A minibinder against an HNH endonuclease

A lone tryptophan sat among the many lysines and arginines of a site on the target, an HNH endonuclease from Hyphomicrobiales. All structures and binding outcomes described here were computed, not measured.

Target sequence: MLTEPEIWKDSRLPGLSVSSWGRVRIEPYQSTMPNGGVRWYIGEPTYGVWTDKPKRFTFLFKRKTYKVHQLVCEAFNGPKPFPKAVVMHDDEDASHNWPSNLIWGTQKENLNYPGFKAQVSERLRGYTLARMQIEA

Starting binder: MKKKKKDLNNDYLDYYDDEEPDAIILAIQTLQALEYRIRESGDTSPDMQELLRITIGMKKDTQKLLSEYLDMISQ

Modelled complex:
């Protein structure tokens, strides 16, 4: 992963932002203090909460648990291309949620043998676009 | 690959359908927030450093609890 500047974008969830490093953050909000004053809060950035079955980062927001890699992919790479699309990790490491490592695909492709993609890395960009048109 | 759970086929959903681990996830998120705020305070007093150590330890223990919970329900 590079040390490029972190870029933040709104996620599809109002009040939640995601970053080019694969982090999430609750947007600034206002709270009334006990003395009657008003204070603005910005939520702490976090990669989310790791699970190991299945392996992925999650984040609880407004009583629902979300997949961080899906929120990041939606914001930076474009919306889900079809109703049952899933987000795959190009390097097959589920902790690596920066946008260029995230690819929309089908559940069938997500469960296929990992080594196949490593053999065609130079052609992966064109292959990824064609694969998005081929549903399981 | 250990794959045979039908409940994990909700990977295409925008969020989990069930919320069974949500309390454990919330606890971890709360401890992450506390850790962040202690670090951002700039307070290096011994008492604050001890609170930081305790917070990190609790976070690690809760993360282990989450892993054990997910193991149990994946049977």
């Amino acid at each position: 992963m590079l040390t490029e500047p972190e870029i933040w974008k709104d996620s599809r969830l109002p009040g939640l932002s995601v970053s080019s490093w694969g982090r999430v953050r609750i947007e600034p909000y206002q709270s009334t203090m006990p003395n009657g004053g008003v204070r603005w809060y910005i939520g702490e950035p976090t990669y989310g909460v790791w699970t190991d079955k299945p392996k992925r980062f999650t984040f609880l927001f407004k009583r629902k648990t979300y997949k961080v890699h899906q929120l990041v992919c939606e914001a930076f790479n474009g919306p889900k291309p079809f109703p049952k699309a899933v987000v795959m990790h190009d390097d097959e490491d589920a902790s690596h949620n920066w946008p260029s490592n995230l690819i929309w695909g089908t559940q069938k492709e997500n469960l296929n043998y990992p080594g196949f993609k490593a053999q065609v890395s130079e052609r992966l960009r064109g292959y990824t676009l064609a694969r998005m048109q081929i549903e399981a | 690959m250990k794959k045979k759970k039908k409940d994990l086929n909700n990977d295409y959903l925008d969020y989990y359908d069930d919320e069974e681990p949500d309390a454990i996830i919330l606890a971890i998120q709360t401890l992450q927030a506390l850790e962040y705020r202690i670090r951002e305070s700039g307070d290096t007093s011994p008492d604050m450093q001890e609170l930081l150590r305790i917070t990190i330890g609790m976070k690690k223990d809760t993360q282990k609890l989450l892993s054990e919970y997910l193991d149990m329900i994946s049977q």

The binder met the site with a short first helix, an acidic loop rich in tyrosine, and two further helices. Each step edited the parent, meaning the best design so far.

In step 1, Asp14Asn, Glu19Leu, Ile25Leu and Leu66Ala sharply decreased predicted affinity. The variant could not be placed reliably. In the parent, loop residue Asp14 had formed salt bridges with the target's Arg12 and Lys80, so removing its charge was a plausible cause, though the three helix edits may have contributed.

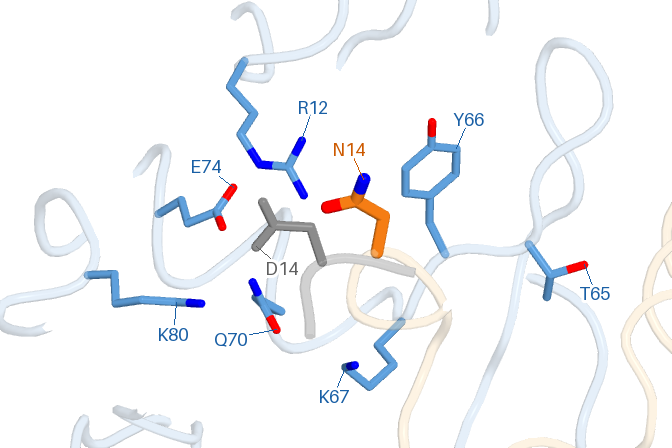
Asp14Asn overlaid on the parent's pose, with the old side chain gray, the new one orange, and target residues including Arg12, Gln70 and Lys80 blue. Only one of the repeated predictions is pictured each time, with dashes for its possible hydrogen bonds; some don't hold up in repeat predictions, and the text doesn't count them.

In step 2, Ile28Leu and Asp71Leu pushed predicted binding far downward. Both leucines kept their target partners, Val49 and Lys53 respectively, but Leu71, in helix 3, could not keep the salt bridge to that lysine. The binder's Asp11 also lost its bridge to target Arg56, suggesting a loss of electrostatic support.

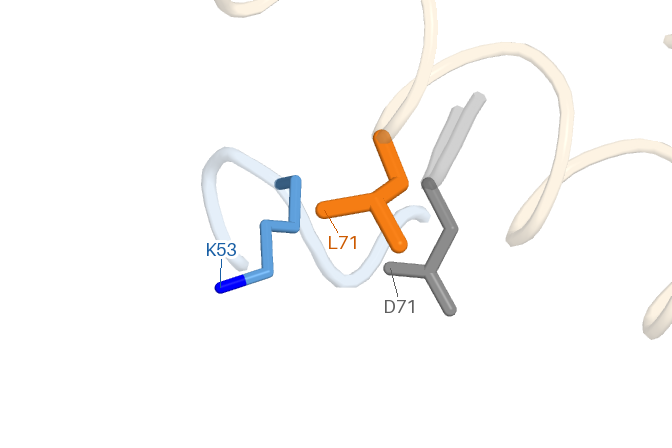
Asp71Leu beside target Lys53.

Under Lys2Arg and Ser74Ala, in step 3, modelled binding was essentially unaffected. Before and after, binder position 2 had no lasting contact and position 74 only grazed target Lys53. The starting design remained the parent.

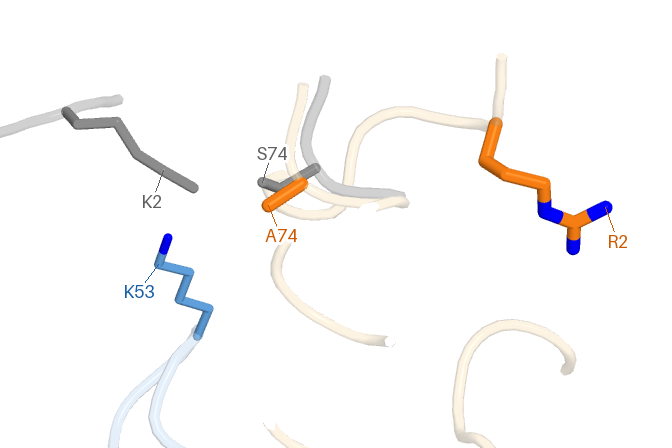
Ser74Ala and Lys2Arg, with target Lys53.

Judged against the parent, Asp22Asn and Ser67Asn improved predicted binding in step 4. In helix 2, Asn22 still rested on target Leu60 and added a hydrogen bond to Thr65, perhaps because an amide can donate where a carboxylate only accepts. Binder position 67 traded its hydrogen bond to target Asp52 for packing, while the binder's Arg37 reached the backbone of target Ile42. Both edits were carried forward.

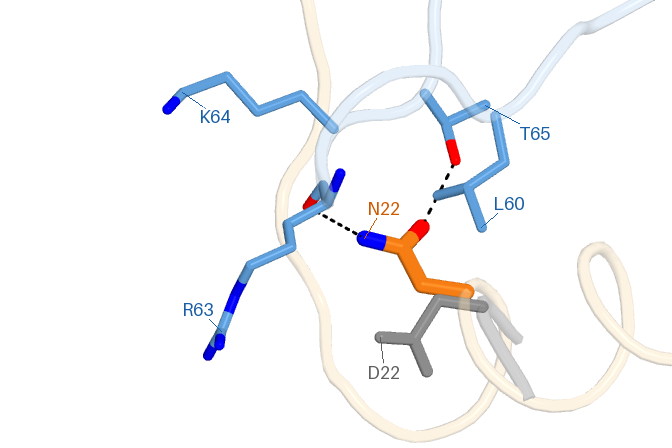
Asp22Asn near target Leu60, Arg63 and Thr65.

In step 5, the variant with Asn9His, Tyr12Leu, Gln32Asn and Tyr36Arg was predicted to perform far worse than the parent. No dependable pose emerged. The binder's Gln32 had hydrogen-bonded to target Thr46 and Gly48, and its Tyr36 had covered target Glu44 and Pro45. A shorter amide and a missing ring may have loosened this end of helix 2.

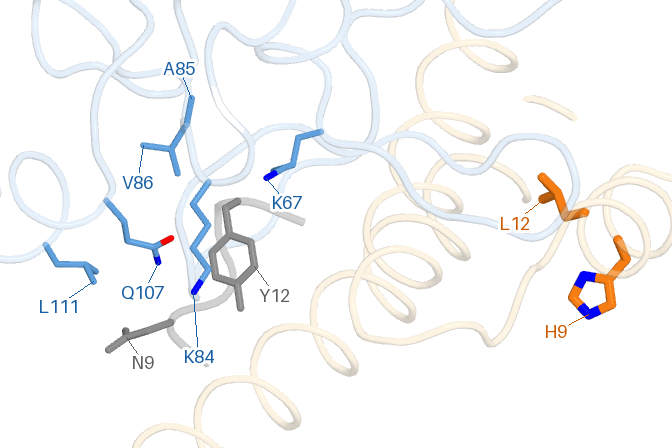
Tyr12Leu and Asn9His overlaid on the parent's pose, near target Lys67, Lys84 and Gln107.

In step 6, Asn9Thr, Asn10Tyr, Asp14Ser and Asp17Glu greatly decreased computed affinity. The binder's Asp14 had engaged target Arg12, Gln70 and Lys80, whereas serine held none of them. The binder shifted and its loop lost hydrogen bonds to target Lys67 and Lys80, consistent with the aspartate anchoring its neighbours.

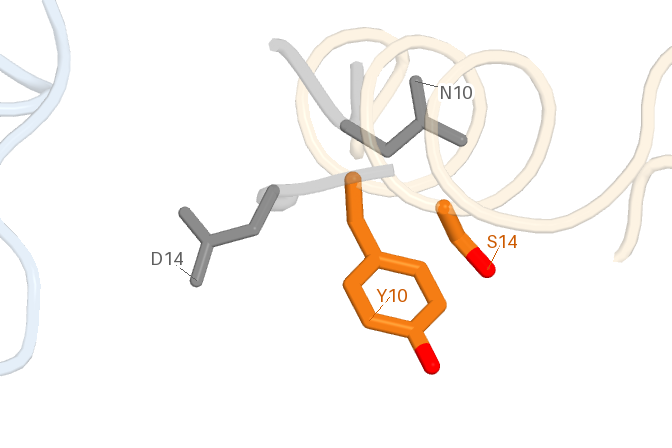
Asp14Ser and Asn10Tyr, with the parent overlaid on the new pose and no target residue close enough to draw.

In step 7, Tyr12His, Tyr15Trp, Tyr36His and Leu70Met pushed predicted binding downward. The new loop rings preserved their contacts, but binder position 36 lost target Pro45 and position 70 left target Thr51. Poorer packing along the helices seemed the likelier cause.

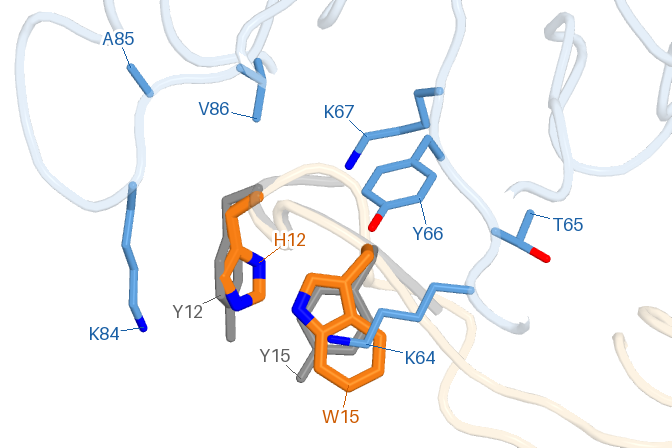
Tyr12His and Tyr15Trp near target Lys64, Tyr66 and Lys84.

Under Gln63Glu, Leu66Ile, Leu70Val and Ser74Gly, in step 8, modelled binding was far worse. Binder position 63 lost its hydrogen bond to the backbone of the target's tryptophan, Trp50. Helix 3 repacked, placing Ile66 on target Thr51 and Val70 on target Lys53. The pose moved and loop contacts broke, so the repacking may have had distant effects.

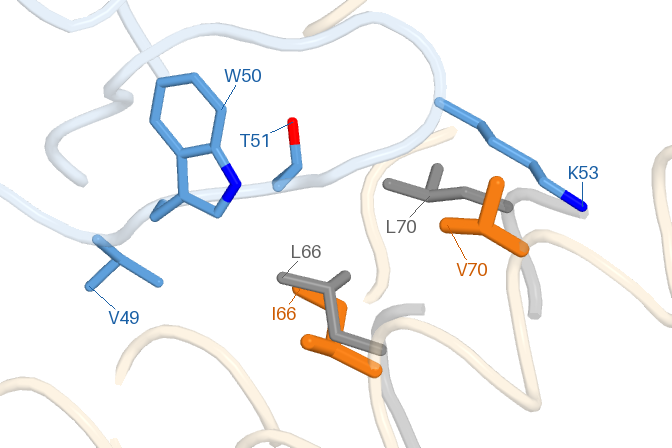
Leu70Val and Leu66Ile beside target Trp50, Thr51 and Lys53.

Relative to the parent, Ile25Val, Arg37Gly, Leu66Gly and Asn67Arg greatly diminished predicted binding in step 9. The variant's placement was uncertain. Glycine could not replace the salt bridge from binder Arg37 to target Glu44, and two such flexible residues may have destabilized the helices.

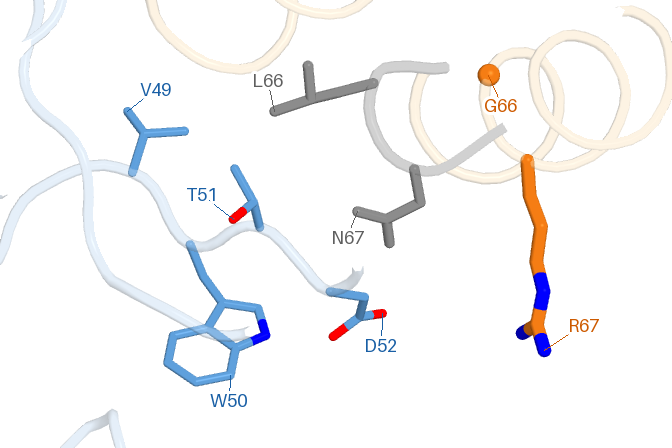
Asn67Arg and Leu66Gly overlaid on the parent's pose, beside target Val49 through Asp52.

In step 10, the Tyr16Asn and Ile25Lys variant was predicted to perform far worse than the parent. The binder's Asn16 kept the backbone pairing with target Thr65, but lost the ring's packing on Arg56, Thr65 and Lys67 and the hydrogen bond to Arg56. The binder's Lys25 left target Val49, probably a poor partner for a charged side chain.

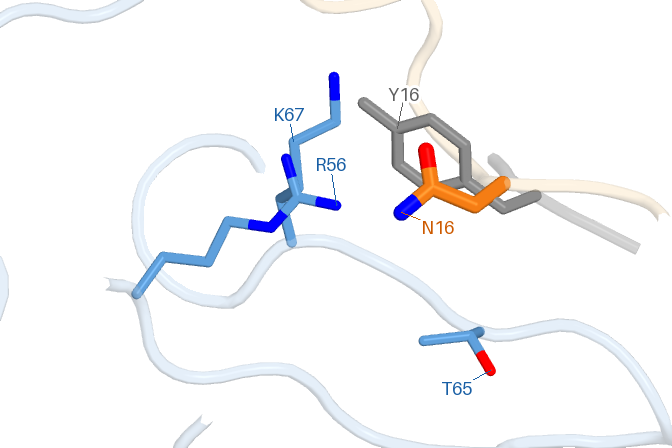
Tyr16Asn beside target Arg56, Thr65 and Lys67.

In step 11, Tyr12Asp, Leu13Val, Pro21Phe and Ile25Thr increased predicted affinity. The binder's Asp12 gained a salt bridge to target Lys84. Early in helix 2, where proline had made no stable contact, Phe21 lay across target Thr51, Thr58 and Thr65. The binder's Val13 kept its backbone bond to target Lys67, and its Thr25 touched target Val49 and Leu60. Charge pairing and added packing may both have helped, and all four edits were carried forward.

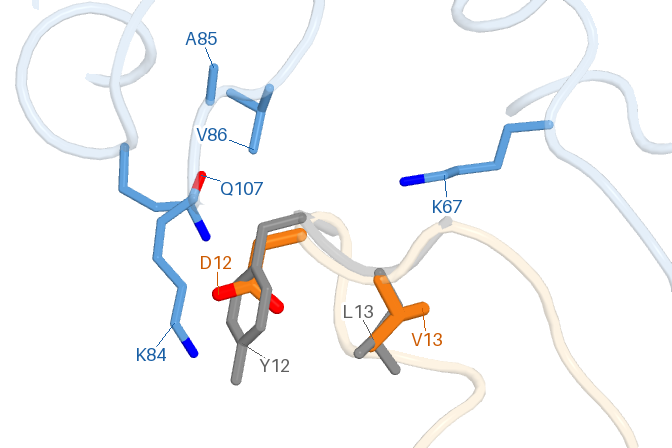
Tyr12Asp and Leu13Val near target Lys67 and Lys84.

In step 12, Ile28Trp and Gln32Trp pushed computed binding steeply downward. The binder's Trp28 still met target Val49, but its Trp32 exchanged hydrogen bonds to target Thr46 and Gly48 for packing on Glu44 and Thr46. The pose shifted, suggesting too little room for both bulky rings.

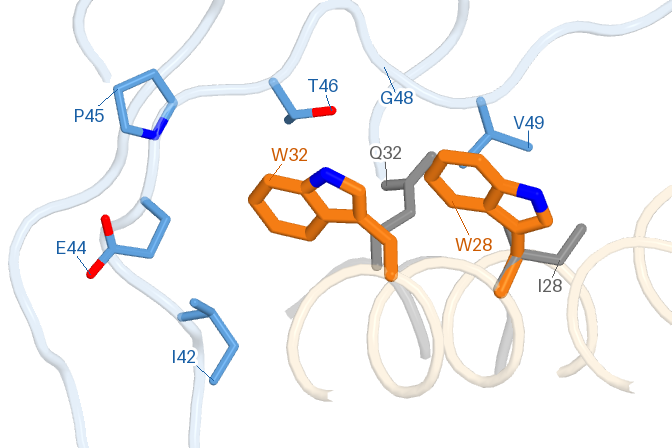
Gln32Trp and Ile28Trp near target Glu44, Thr46, Gly48 and Val49.

Under Asp14Glu and Tyr16His, in step 13, predicted binding was worse. In an altered pose, the binder's Glu14 paired with target Arg56 and Lys67 instead of Lys80, and its His16 held no lasting contact. Preserving the charge had not preserved the loop's placement, although either edit could have displaced it.

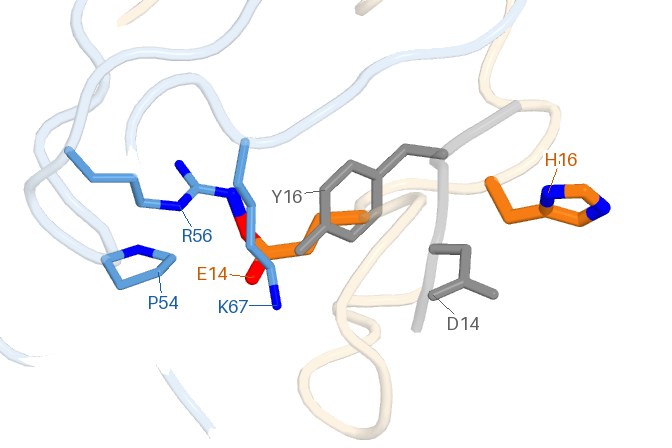
Asp14Glu and Tyr16His near target Pro54, Arg56 and Lys67, with the parent overlaid on the new pose.

Compared with the parent, Val13Glu, Asn22Asp, Gln29Arg and Arg37Phe conferred much weaker modelled binding in step 14. Binder position 22 lost its hydrogen bonds to target Arg63 and Thr65, again pointing to the value of a donor. Position 13 lost its backbone bond to target Lys67, and position 29 its packing on target Leu60, as the binder moved.

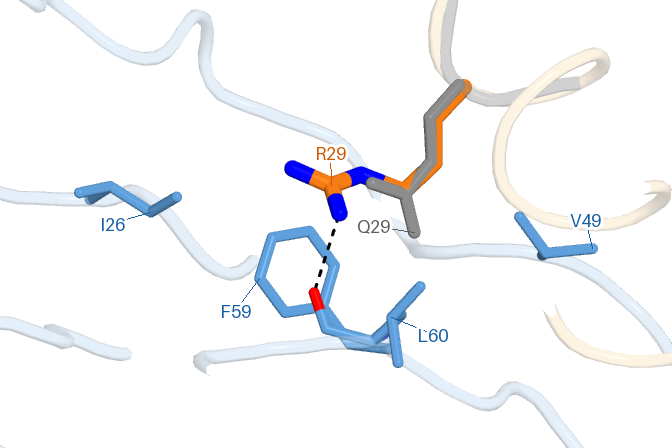
Gln29Arg near target Val49, Phe59 and Leu60, with the parent overlaid on the new pose.

In step 15, the variant with Leu8Met, Gln29Asn, Tyr36Gln and Leu70Phe was predicted to perform far worse than the parent. It had no trustworthy pose. The binder's Gln29 had lain against target Val49, Phe59 and Leu60 while bonding to the Leu60 backbone. Asparagine may have been too short, but all four edits altered contacting residues.

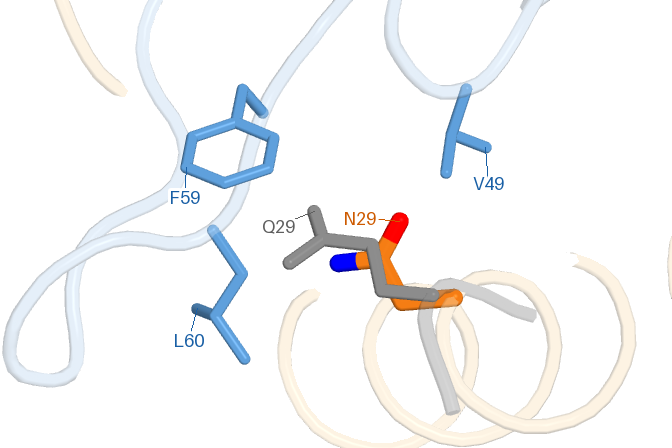
Gln29Asn with target Val49, Phe59 and Leu60.

In step 16, Asn9Gln, Tyr15Phe, Tyr16Phe and Asp71Glu did not appreciably alter predicted affinity. Both phenylalanines kept the tyrosines' packing, though binder position 16 lost its hydrogen bond to target Arg56. The rings therefore seemed to matter more than the hydroxyls. The binder's Glu71 preserved the salt bridge to target Lys53, and the parent was retained.

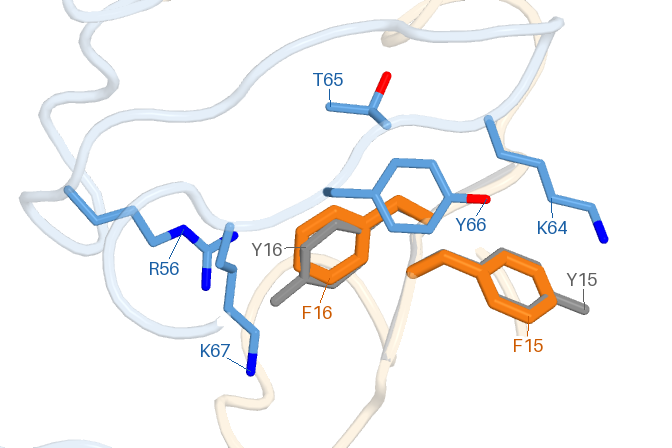
Tyr16Phe and Tyr15Phe beside target Arg56 and Lys64 through Lys67.

In step 17, Asp14Val and Tyr36Thr drove computed binding far downward. The binder's Val14 abandoned target Arg12, Gln70 and Lys80, and the loop slid until its Asp12 met target Gln70, as though that polar patch favored an acid. The binder's Thr36 kept target Glu44 but lost Pro45.

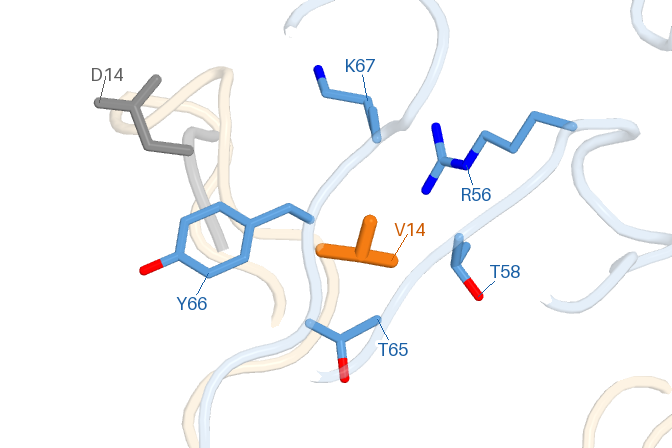
Asp14Val near target Arg56, Thr65 and Lys67, with the parent overlaid on the new pose.

Under Gln63Glu and Asn67Lys, in step 18, predicted binding was about the same. The bond from binder position 63 to target Trp50 disappeared, while position 67 gained a possibly compensating salt bridge to target Asp52. Gln63Glu alone was thus unlikely to explain step 8. Neither edit was kept.

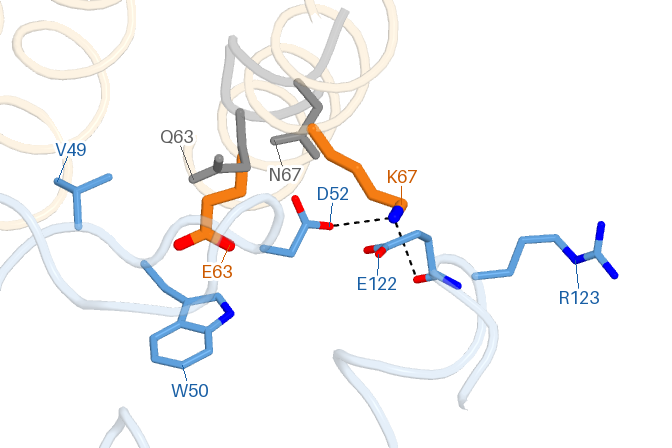
Asn67Lys and Gln63Glu near target Trp50 and Asp52.

Judged against the parent, Asn9Asp, Val13Ala, Phe21Met and Thr25Ile conferred no real change in modelled binding in step 19. The binder's Ala13 kept the backbone bond to target Lys67. Its Met21 lost target Thr51 and Thr58, but its Ile25 added contact with target Thr65, perhaps offsetting the loss.

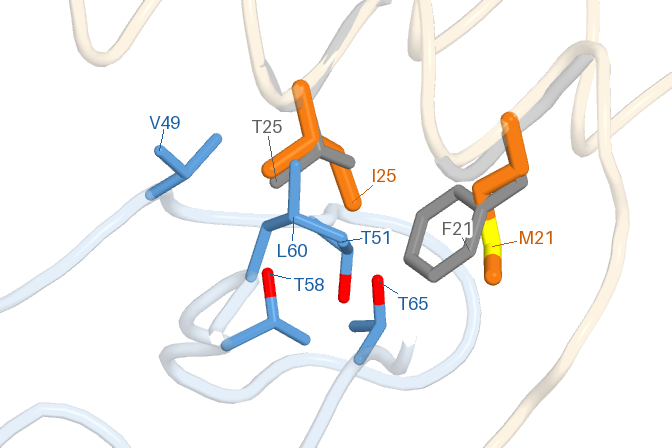
Thr25Ile and Phe21Met near target Val49, Thr51, Thr58, Leu60 and Thr65.

The best design was that of step 11, which carried Tyr12Asp, Leu13Val, Pro21Phe, Asp22Asn, Ile25Thr and Ser67Asn. It had a confidently modelled interface and was predicted to bind far better than the start.

Final binder: MKKKKKDLNNDDVDYYDDEEFNAITLAIQTLQALEYRIRESGDTSPDMQELLRITIGMKKDTQKLLNEYLDMISQ

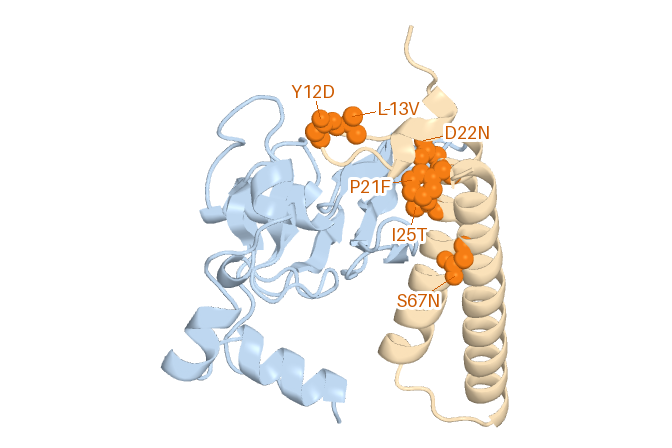
The final complex, with the target pale blue, the binder pale orange and side chains that differ from the start as orange spheres.

The predictions favored an acidic binder loop, with Asp14 facing target Arg12, Gln70 and Lys80, and Asp12 facing target Lys84. Aromatic rings suited binder positions 15 and 16, while position 13 bonded through its backbone and tolerated small nonpolar residues. In helix 2, they favored a large hydrophobic residue at 21, asparagine at 22, threonine or isoleucine at 25, glutamines at 29 and 32, and tyrosine at 36. In helix 3, they favored a polar partner for target Asp52 at 67, leucine at 70 and an acid at 71.

They disfavored replacing Asp14, shrinking the ring at 16 or 36, crowding 28 and 32 with tryptophans, and putting glycine in the helices. Because every step combined edits, each of these preferences remained an inference.